User: What is the target?

Advisor: It is a FeoA-like domain-containing protein from Gemmatimonadota, possibly one domain of a larger chain. FeoA proteins are associated with bacterial ferrous iron uptake.

User: Here are the sequences.

Target: MRLPPFLKRLFGRTPRPAAGPSPCDSCPLAACAAGSRATVLCIVCPAHDAHRLRTLGLFEGVTVGVVDTRSGLVLDVRGSRLALGAAIAAGITVQPLRA

Starting nanobody: QVQLVESGGGLVQAGDSLRLSCAASGRTSSINLMAWFRQAPGKEREFVAAIVSISGVTYYADSVRGRFTISKDNAKNTVNLRMNSLKSEDTAIYYCAAAEPGLIVTPDEEEEYHYWGQGTQVTVSS

Structure prediction before any mutation:
């Protein structure tokens, strides 16, 4: 099954607001639209997932690109792709970048 | 810097429901993860449930999944544990815990938690 990219971009993409203050500097990574970038602040996950994530080189302050949100989350981490299940993605807190 | 106070414990019969509350005070803005642990007599303290403040994502031990619900009331700065279909093996002292942020935090490991309440007794009789 193939999900059209424009559908994900239309529904999962938040337009960059020109007005209105942001009340929060951080948000769940799962709320980020495809094509956006964000700085990782915190990852909460079960121990077995934590071990796997530590071996993938994630660290405080790393900037990631959100590549795909269709059936989970695909990130670009320094040019490498990292696929995350929705449950793991929901435990990640980020600070979105304005690109 | 953060104080946690549990309430709502007591004696109930098997099959009953009970609601625990944990009120957080002090420098709570640094807290992103809150949890419940429990310790039955003669056993090690074990993880029950946790909630991430910002996202609302929840984690449960397998032994309570489907019966217990953790939730957070951000306005009152409280975390609640609704316990349904209680069993005698749920008898324990229940502790509220809170963790400061870290890059990778494992909610089911008690070593991750920096602040602990005094505990509240839950006793389930058959």
């Amino acid at each position: 099954m193939r999900l059209p990219p424009f559908l994900k971009r239309l529904f999962g993409r938040t337009p960059r607001p020109a007005a209105g203050p942001s009340p929060c500097d951080s948000c769940p990574l799962a709320a980020c639209a495809a094509g956006s970038r964000a700085t990782v602040l915190c990852i909460v996950c079960p121990a077995h997932d934590a071990h796997r994530l530590r071996t993938l080189g994630l660290f405080e302050g790393v900037t990631v690109g959100v590549v795909d949100t269709r059936s989970g989350l695909v990130l670009d981490v320094r040019g490498s792709r990292l696929a995350l299940g929705a449950a793991i993605a929901a435990g990640i807190t980020v600070q979105p970048l304005r690109a | 810097q953060v104080q946690l106070v549990e309430s709502g414990g007591g004696l109930v019969q098997a099959g009953d429901s009970l609601r625990l509350s944990c009120a957080a005070s002090g420098r709570t803005s640094s807290i992103n993860l809150m949890a419940w642990f429990r310790q039955a007599p003669g056993k090690e303290r074990e993880f029950v449930a946790a909630i991430v403040s910002i996202s609302g994502v929840t984690y449960y031990a397998d032994s309570v999944r489907g019966r217990f619900t953790i939730s957070k009331d951000n306005a009152k700065n409280t975390v609640n544990l609704r316990m349904n279909s209680l069993k005698s093996e749920d008898t324990a002292i229940y502790y509220c815990a809170a963790a400061e942020p870290g890059l990778i935090v494992t909610p089911d490991e008690e070593e991750e938690y920096h602040y602990w309440g005094q505990g509240t007794q839950v006793t389930v009789s058959s």

Which site are we looking at?

Advisor: It includes the target's strand from L41 to C45, the adjoining P46, helical A47, A50 and R54, and nearby E60, A90, G91 and T93. Numbering runs sequentially along each chain, without an antibody scheme. All structures and binding outcomes here are computed estimates, and none has been measured.

User: What do V105→I and P107→Y do in the nanobody's CDR3?

Advisor: The starting design has no reliable pose, so neither old residue has assignable contacts. Together the mutations are predicted to boost binding, making this the parent, the design that mutants build on and are compared with. I105 forms backbone hydrogen bonds with target I43 and C45. Y107 adds another with C45 and lies against V44, C45 and P46. CDR3 apparently pairs with the target's strand, though neither mutation can be credited alone.

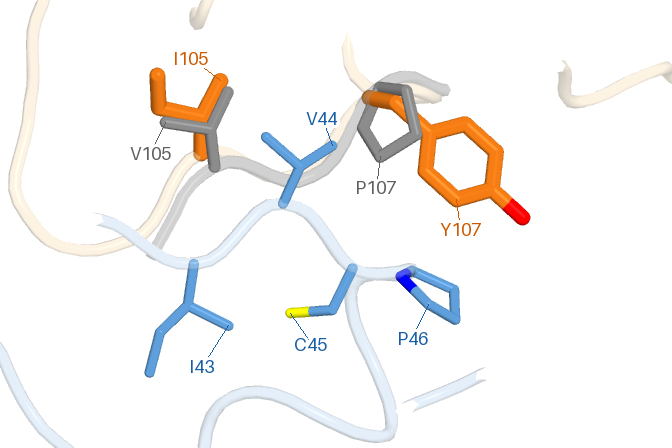
V105→I and P107→Y beside target I43 to P46, with the old binder overlaid on the new pose, old side chains gray, new ones orange and target residues blue. Throughout, dashed lines are the polar contacts of just the one model drawn; only those that persist from model to model count as bonds in the text.

User: And V52→I in CDR2?

Advisor: Binder V52 rests on target V44. The modelled interaction gets stronger, and I52 is carried forward. The pose shifts, and isoleucine touches G91 as well as V44, so its extra carbon may fill the space better.

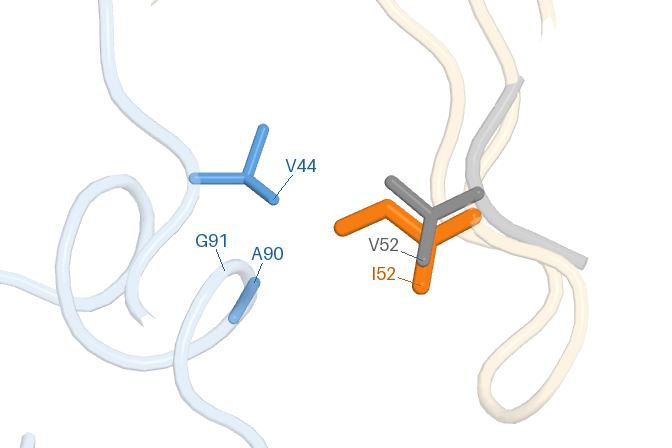
V52→I near target V44, A90 and G91.

User: What about Y59→T?

Advisor: This CDR2 tyrosine also contacts target V44. Replacing it is predicted to diminish binding sharply. No dependable pose remains, perhaps because threonine is too short to cover that hydrophobic side chain.

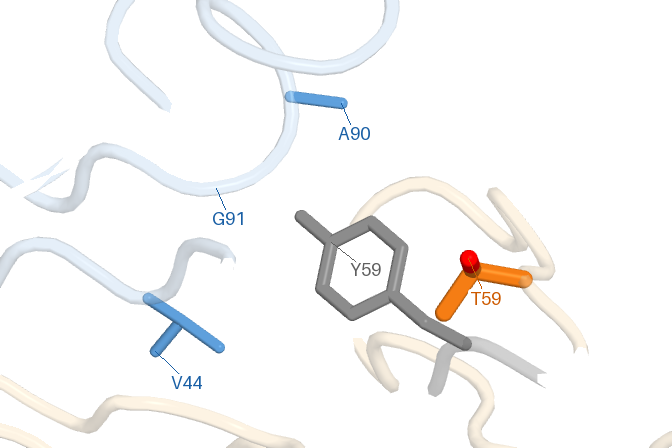
Y59→T near target V44, A90 and G91.

User: How does Y107→G fare?

Advisor: Binder Y107 covers target V44 to P46 and bonds to the C45 backbone. The modelled interaction gets much weaker, with no settled pose. Glycine could still make that bond, so the likely costs are lost packing and a floppier loop.

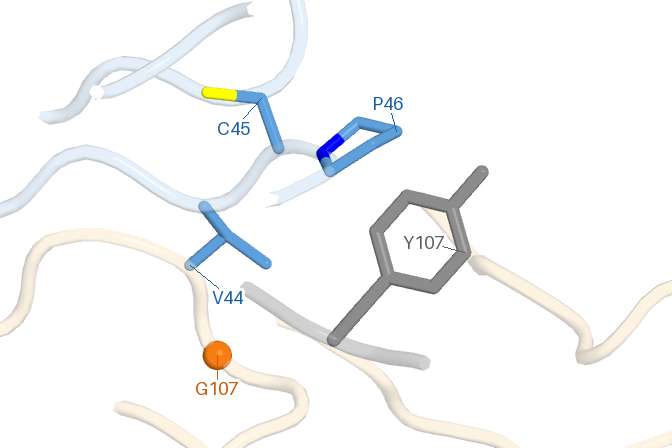
Y107→G beside target V44, C45 and P46.

User: Suppose T106→R, Y107→S and D108→N come together?

Advisor: Binder T106 touches target P46 and A47, Y107 spans V44 to P46, and D108 hydrogen-bonds to the A47 backbone. Predicted binding falls steeply. The pose becomes uncertain; losing the ring could suffice, but the effects cannot be separated.

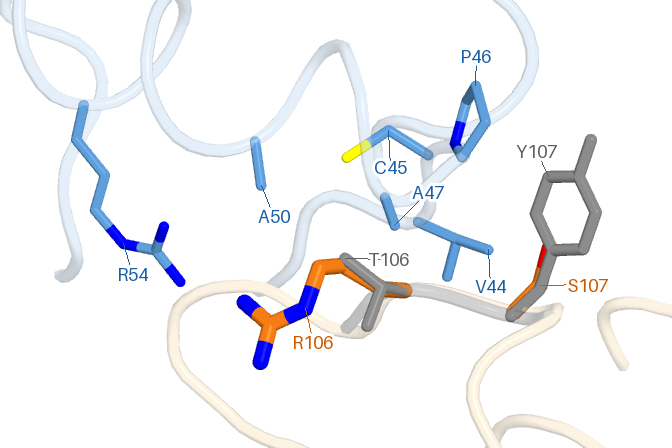
T106→R and Y107→S overlaid on the parent's pose, near target V44 to A47.

User: What about T106→S with H114→D?

Advisor: In CDR3, T106 meets target P46 and A47, while H114 has no lasting partner. The modelled interaction gets weaker. In a shifted pose, S106 retains only A47 and binder I104 leaves target L53. New salt bridges, from D114 to target R9 and R13 and from binder E109 to K8, apparently fail to compensate.

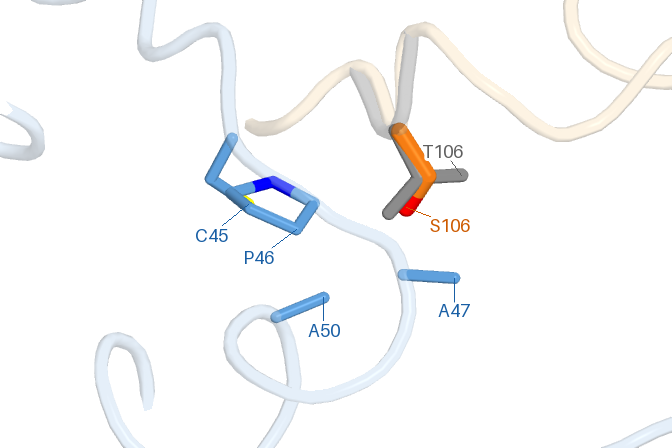
T106→S near target P46 and A47, with the old binder overlaid on the new pose.

User: And N32→F, I104→K and I105→L?

Advisor: N32 in CDR1 hydrogen-bonds to target T93. Binder I104 nestles against I43, A50, L53 and R54, while I105 touches C42 and pairs with the strand. The trio is predicted to diminish binding greatly, leaving no trustworthy pose. Lysine in a largely hydrophobic spot beside an arginine is one plausible cause, though it is not isolated.

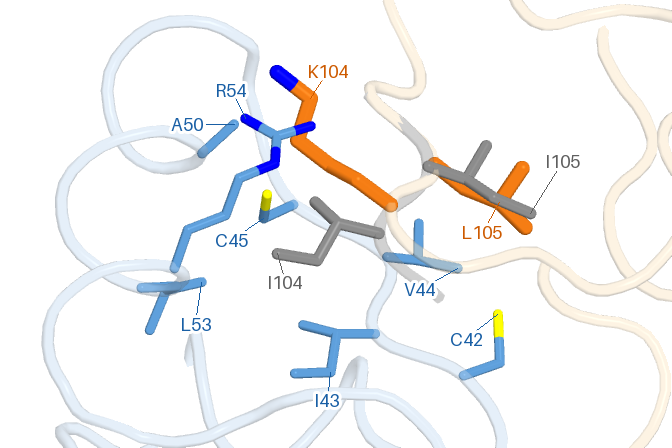
I104→K and I105→L overlaid on the parent's pose, near target C42 to C45, A50, L53 and R54.

User: What happens with P101→L and E112→D?

Advisor: Neither CDR3 residue touches the target consistently. Modelled binding weakens. L101 reaches target C42 and D112 stays unengaged, but the pose moves, breaking binder N32's bond to T93, I54's contact with P28 and I104's with L53. Those losses may outweigh the gain.

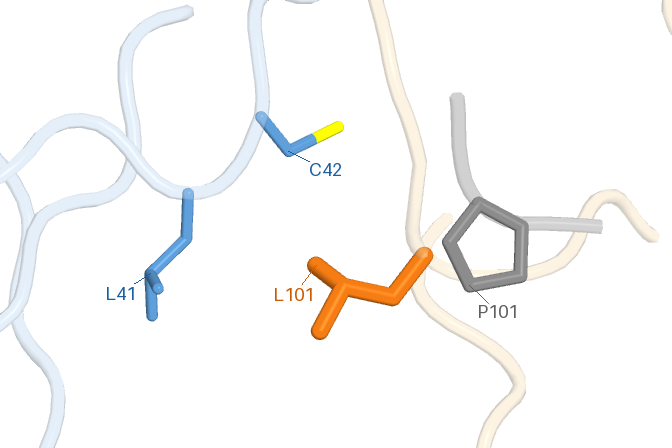
P101→L beside target L41 and C42.

User: How about N32→H, E112→D and H114→D?

Advisor: Of these binder residues, only N32 has a steady contact, its bond to target T93. The combination is predicted to boost binding and becomes the parent. H32 lies against C42 and T93. D112 forms a salt bridge with target K8 and a backbone hydrogen bond involving R13, while D114 pairs with R9 and R13. Binder I105 gains V44 and D108 gains P46, although the P28 and L53 contacts go. Both aspartates have appeared in weaker mutants, so histidine may matter, but it is not tested alone.

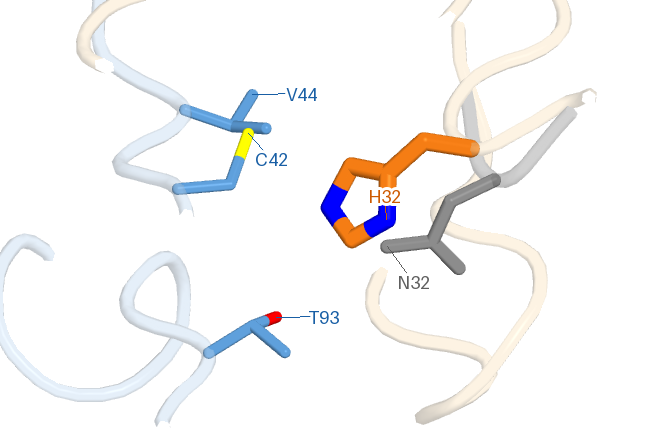
N32→H near target C42, V44 and T93, with the old binder overlaid on the new pose.

User: What does Y107→K do?

Advisor: The binder's tyrosine still covers target V44 to P46. The modelled interaction gets weaker. Lysine keeps the C45 backbone bond and touches C45 and P46, but misses V44. Binder T106 and D108 also lose P46, though I104 gains A50. A long chain seems a partial substitute for a broad ring.

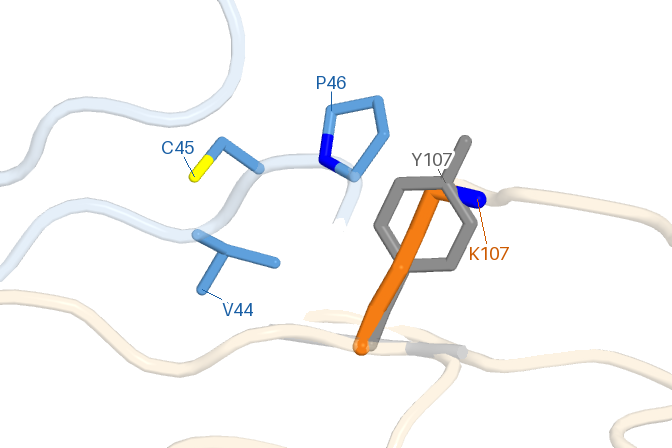
Y107→K beside target V44, C45 and P46.

User: And L103→G?

Advisor: L103 in CDR3 leans on target F59 and E60 and makes a backbone bond with I43. This mutation is predicted to boost binding and joins the parent. G103 keeps the I43 bond, and its backbone now hydrogen-bonds to E60. Removing the side chain may let the loop settle closer.

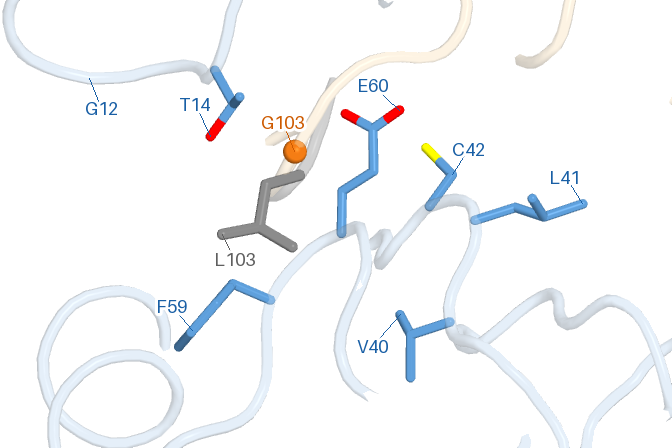
L103→G near target L41, C42, F59 and E60.

User: What about Y107→E, D108→E and E109→R?

Advisor: Binder Y107 covers target V44 to P46, D108 touches P46 and bonds to A47, and E109 rests on A47. The modelled interaction gets far weaker. E108 preserves its contacts, but E107 and R109 only graze the target, and binder I105 loses V44. Charge replacing the ring on a nonpolar patch is the likeliest cause.

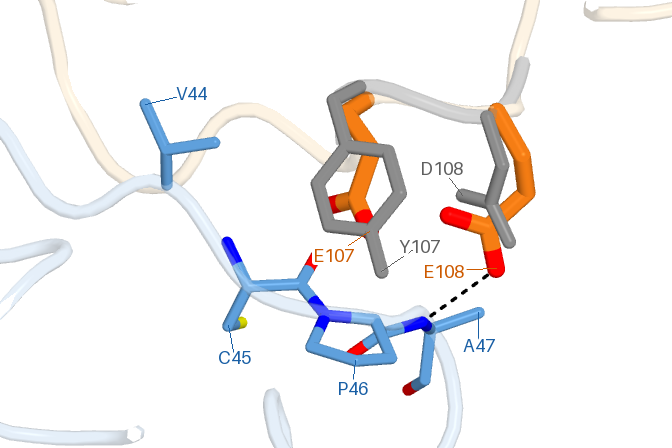
Y107→E and D108→E beside target V44 to A47.

User: And T106→S with E109→R?

Advisor: Both binder residues contact target A47, and T106 also reaches P46. Predicted binding is essentially unchanged, so the parent stays. Both replacements touch A47, while the contacts from position 106 to P46 and from I105 to V44 lapse. This edge seems tolerant.

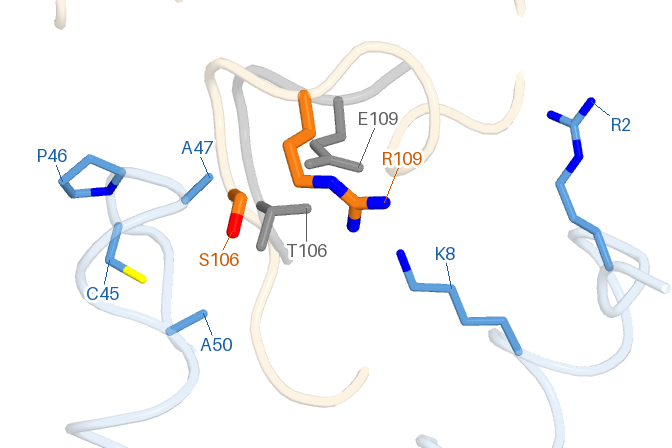
T106→S and E109→R near target P46 and A47.

User: What does E100→P do?

Advisor: E100 in CDR3 only brushes target R13 and R16. The modelled interaction holds about level, and proline is not kept. It finds no stable partner, and binder P101 loses C42, suggesting these contacts contribute little.

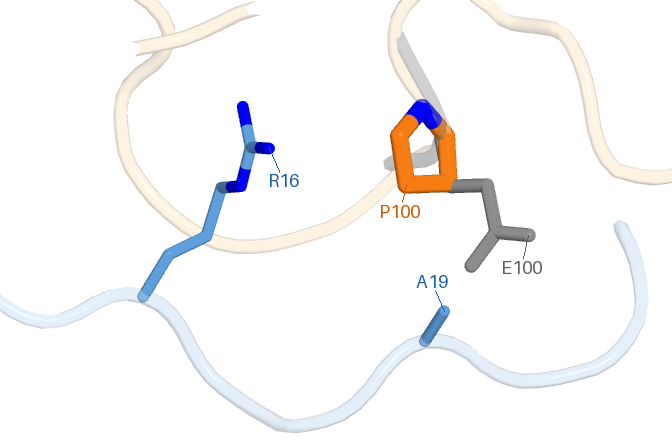
E100→P near target R16 and A19, with the old binder overlaid on the new pose.

User: How do Y59→G and E109→N fare?

Advisor: Binder Y59 sits on target V44, and E109 on A47. The pair is predicted to diminish binding severely. Neither replacement holds a contact. Given the result with threonine at 59, the missing ring probably accounts for much of this.

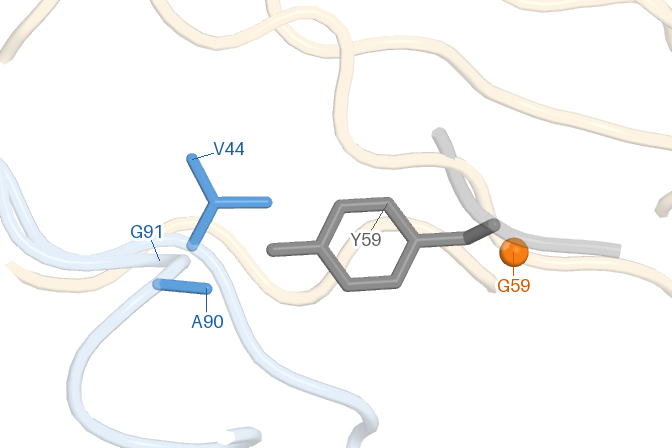
Y59→G near target V44, A90 and G91.

User: And D108→N with D112→M?

Advisor: Binder D108 engages target P46 and A47, while D112 now rests against R13. Predicted binding hardly moves, and the parent stands. N108 keeps the A47 backbone bond but loses P46, M112 has no regular partner, and I105 loses V44. Neither negative charge looks essential.

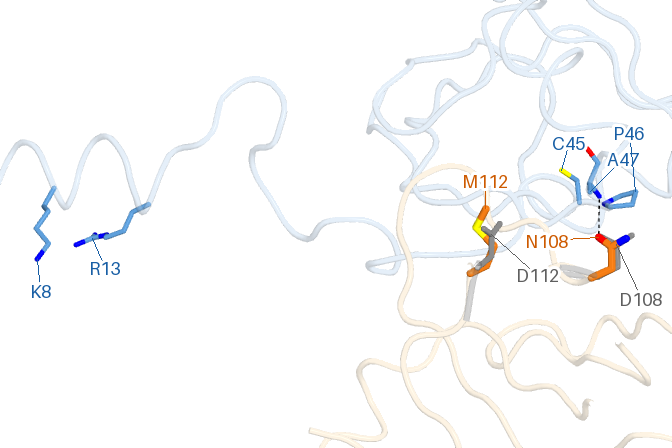
D108→N and D112→M near target K8, R13, P46 and A47.

User: What about S30→R and D114→T?

Advisor: S30 in CDR1 has no steady contact, while binder D114 forms salt bridges with target R9 and R13. The modelled interaction stays about the same, so neither mutation is retained. Neither new residue engages the target. The lost bridges may be worth little, as is common for exposed charge pairs.

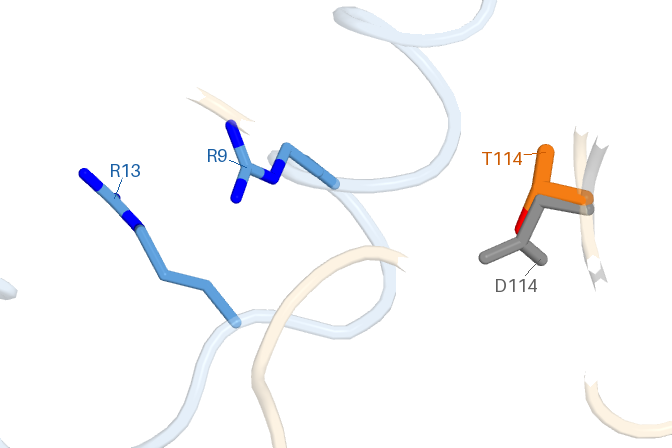
D114→T near target R9 and R13.

User: And P101→L, T106→S and E109→R?

Advisor: Binder P101 touches target C42, T106 meets P46 and A47, and E109 meets A47. The modelled interaction gets stronger, and all three are kept. L101 spans L41 and C42, S106 and R109 touch A47, and binder H32 gains a hydrogen bond to T93. The other two mutations were neutral on this same parent, which points to leucine's wider hydrophobic reach. Its earlier appearance in a weaker mutant suggests that context matters.

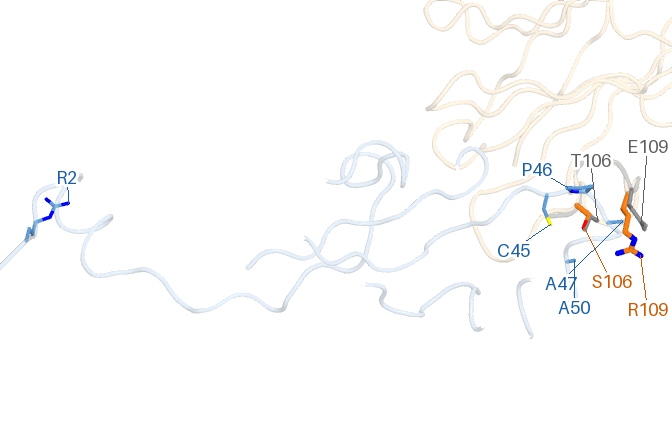
T106→S and E109→R near target C45, P46, A47 and A50.

User: Which design is best overall?

Advisor: That last mutant, with a confidently modelled interface and far stronger predicted binding than the start.

Its sequence: QVQLVESGGGLVQAGDSLRLSCAASGRTSSIHLMAWFRQAPGKEREFVAAIISISGVTYYADSVRGRFTISKDNAKNTVNLRMNSLKSEDTAIYYCAAAELGGIISYDREEDYDYWGQGTQVTVSS

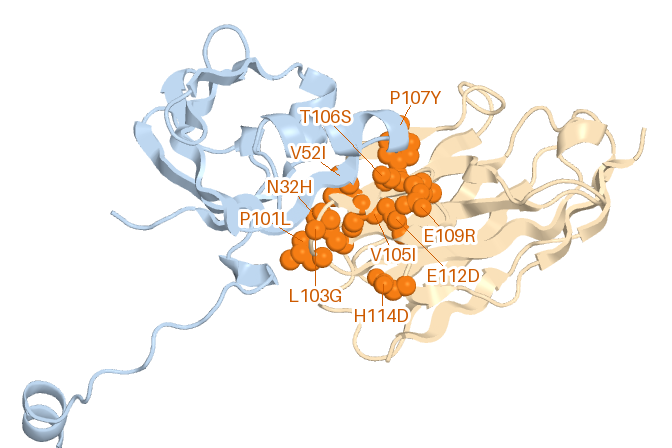
The final complex, with the target pale blue, the binder pale orange and side chains that differ from the start as orange spheres.

User: So what does this target want from a binder?

Advisor: The predictions favor a CDR3 whose backbone pairs with target I43 and C45 through binder positions 103, 105 and 107. They favor tyrosines at 59 and 107 and isoleucines at 52 and 105 around target V44, with glycine at 103 beside E60. The best design also places hydrophobic I104 against I43, A50 and R54, L101 over L41 and C42, H32 by T93, and a hydrogen-bonding side chain at 108 by A47.

They argue against shrinking either tyrosine, putting charge at 107 or, less certainly, putting lysine at 104. Salt bridges to the target's basic N-terminal stretch appear dispensable.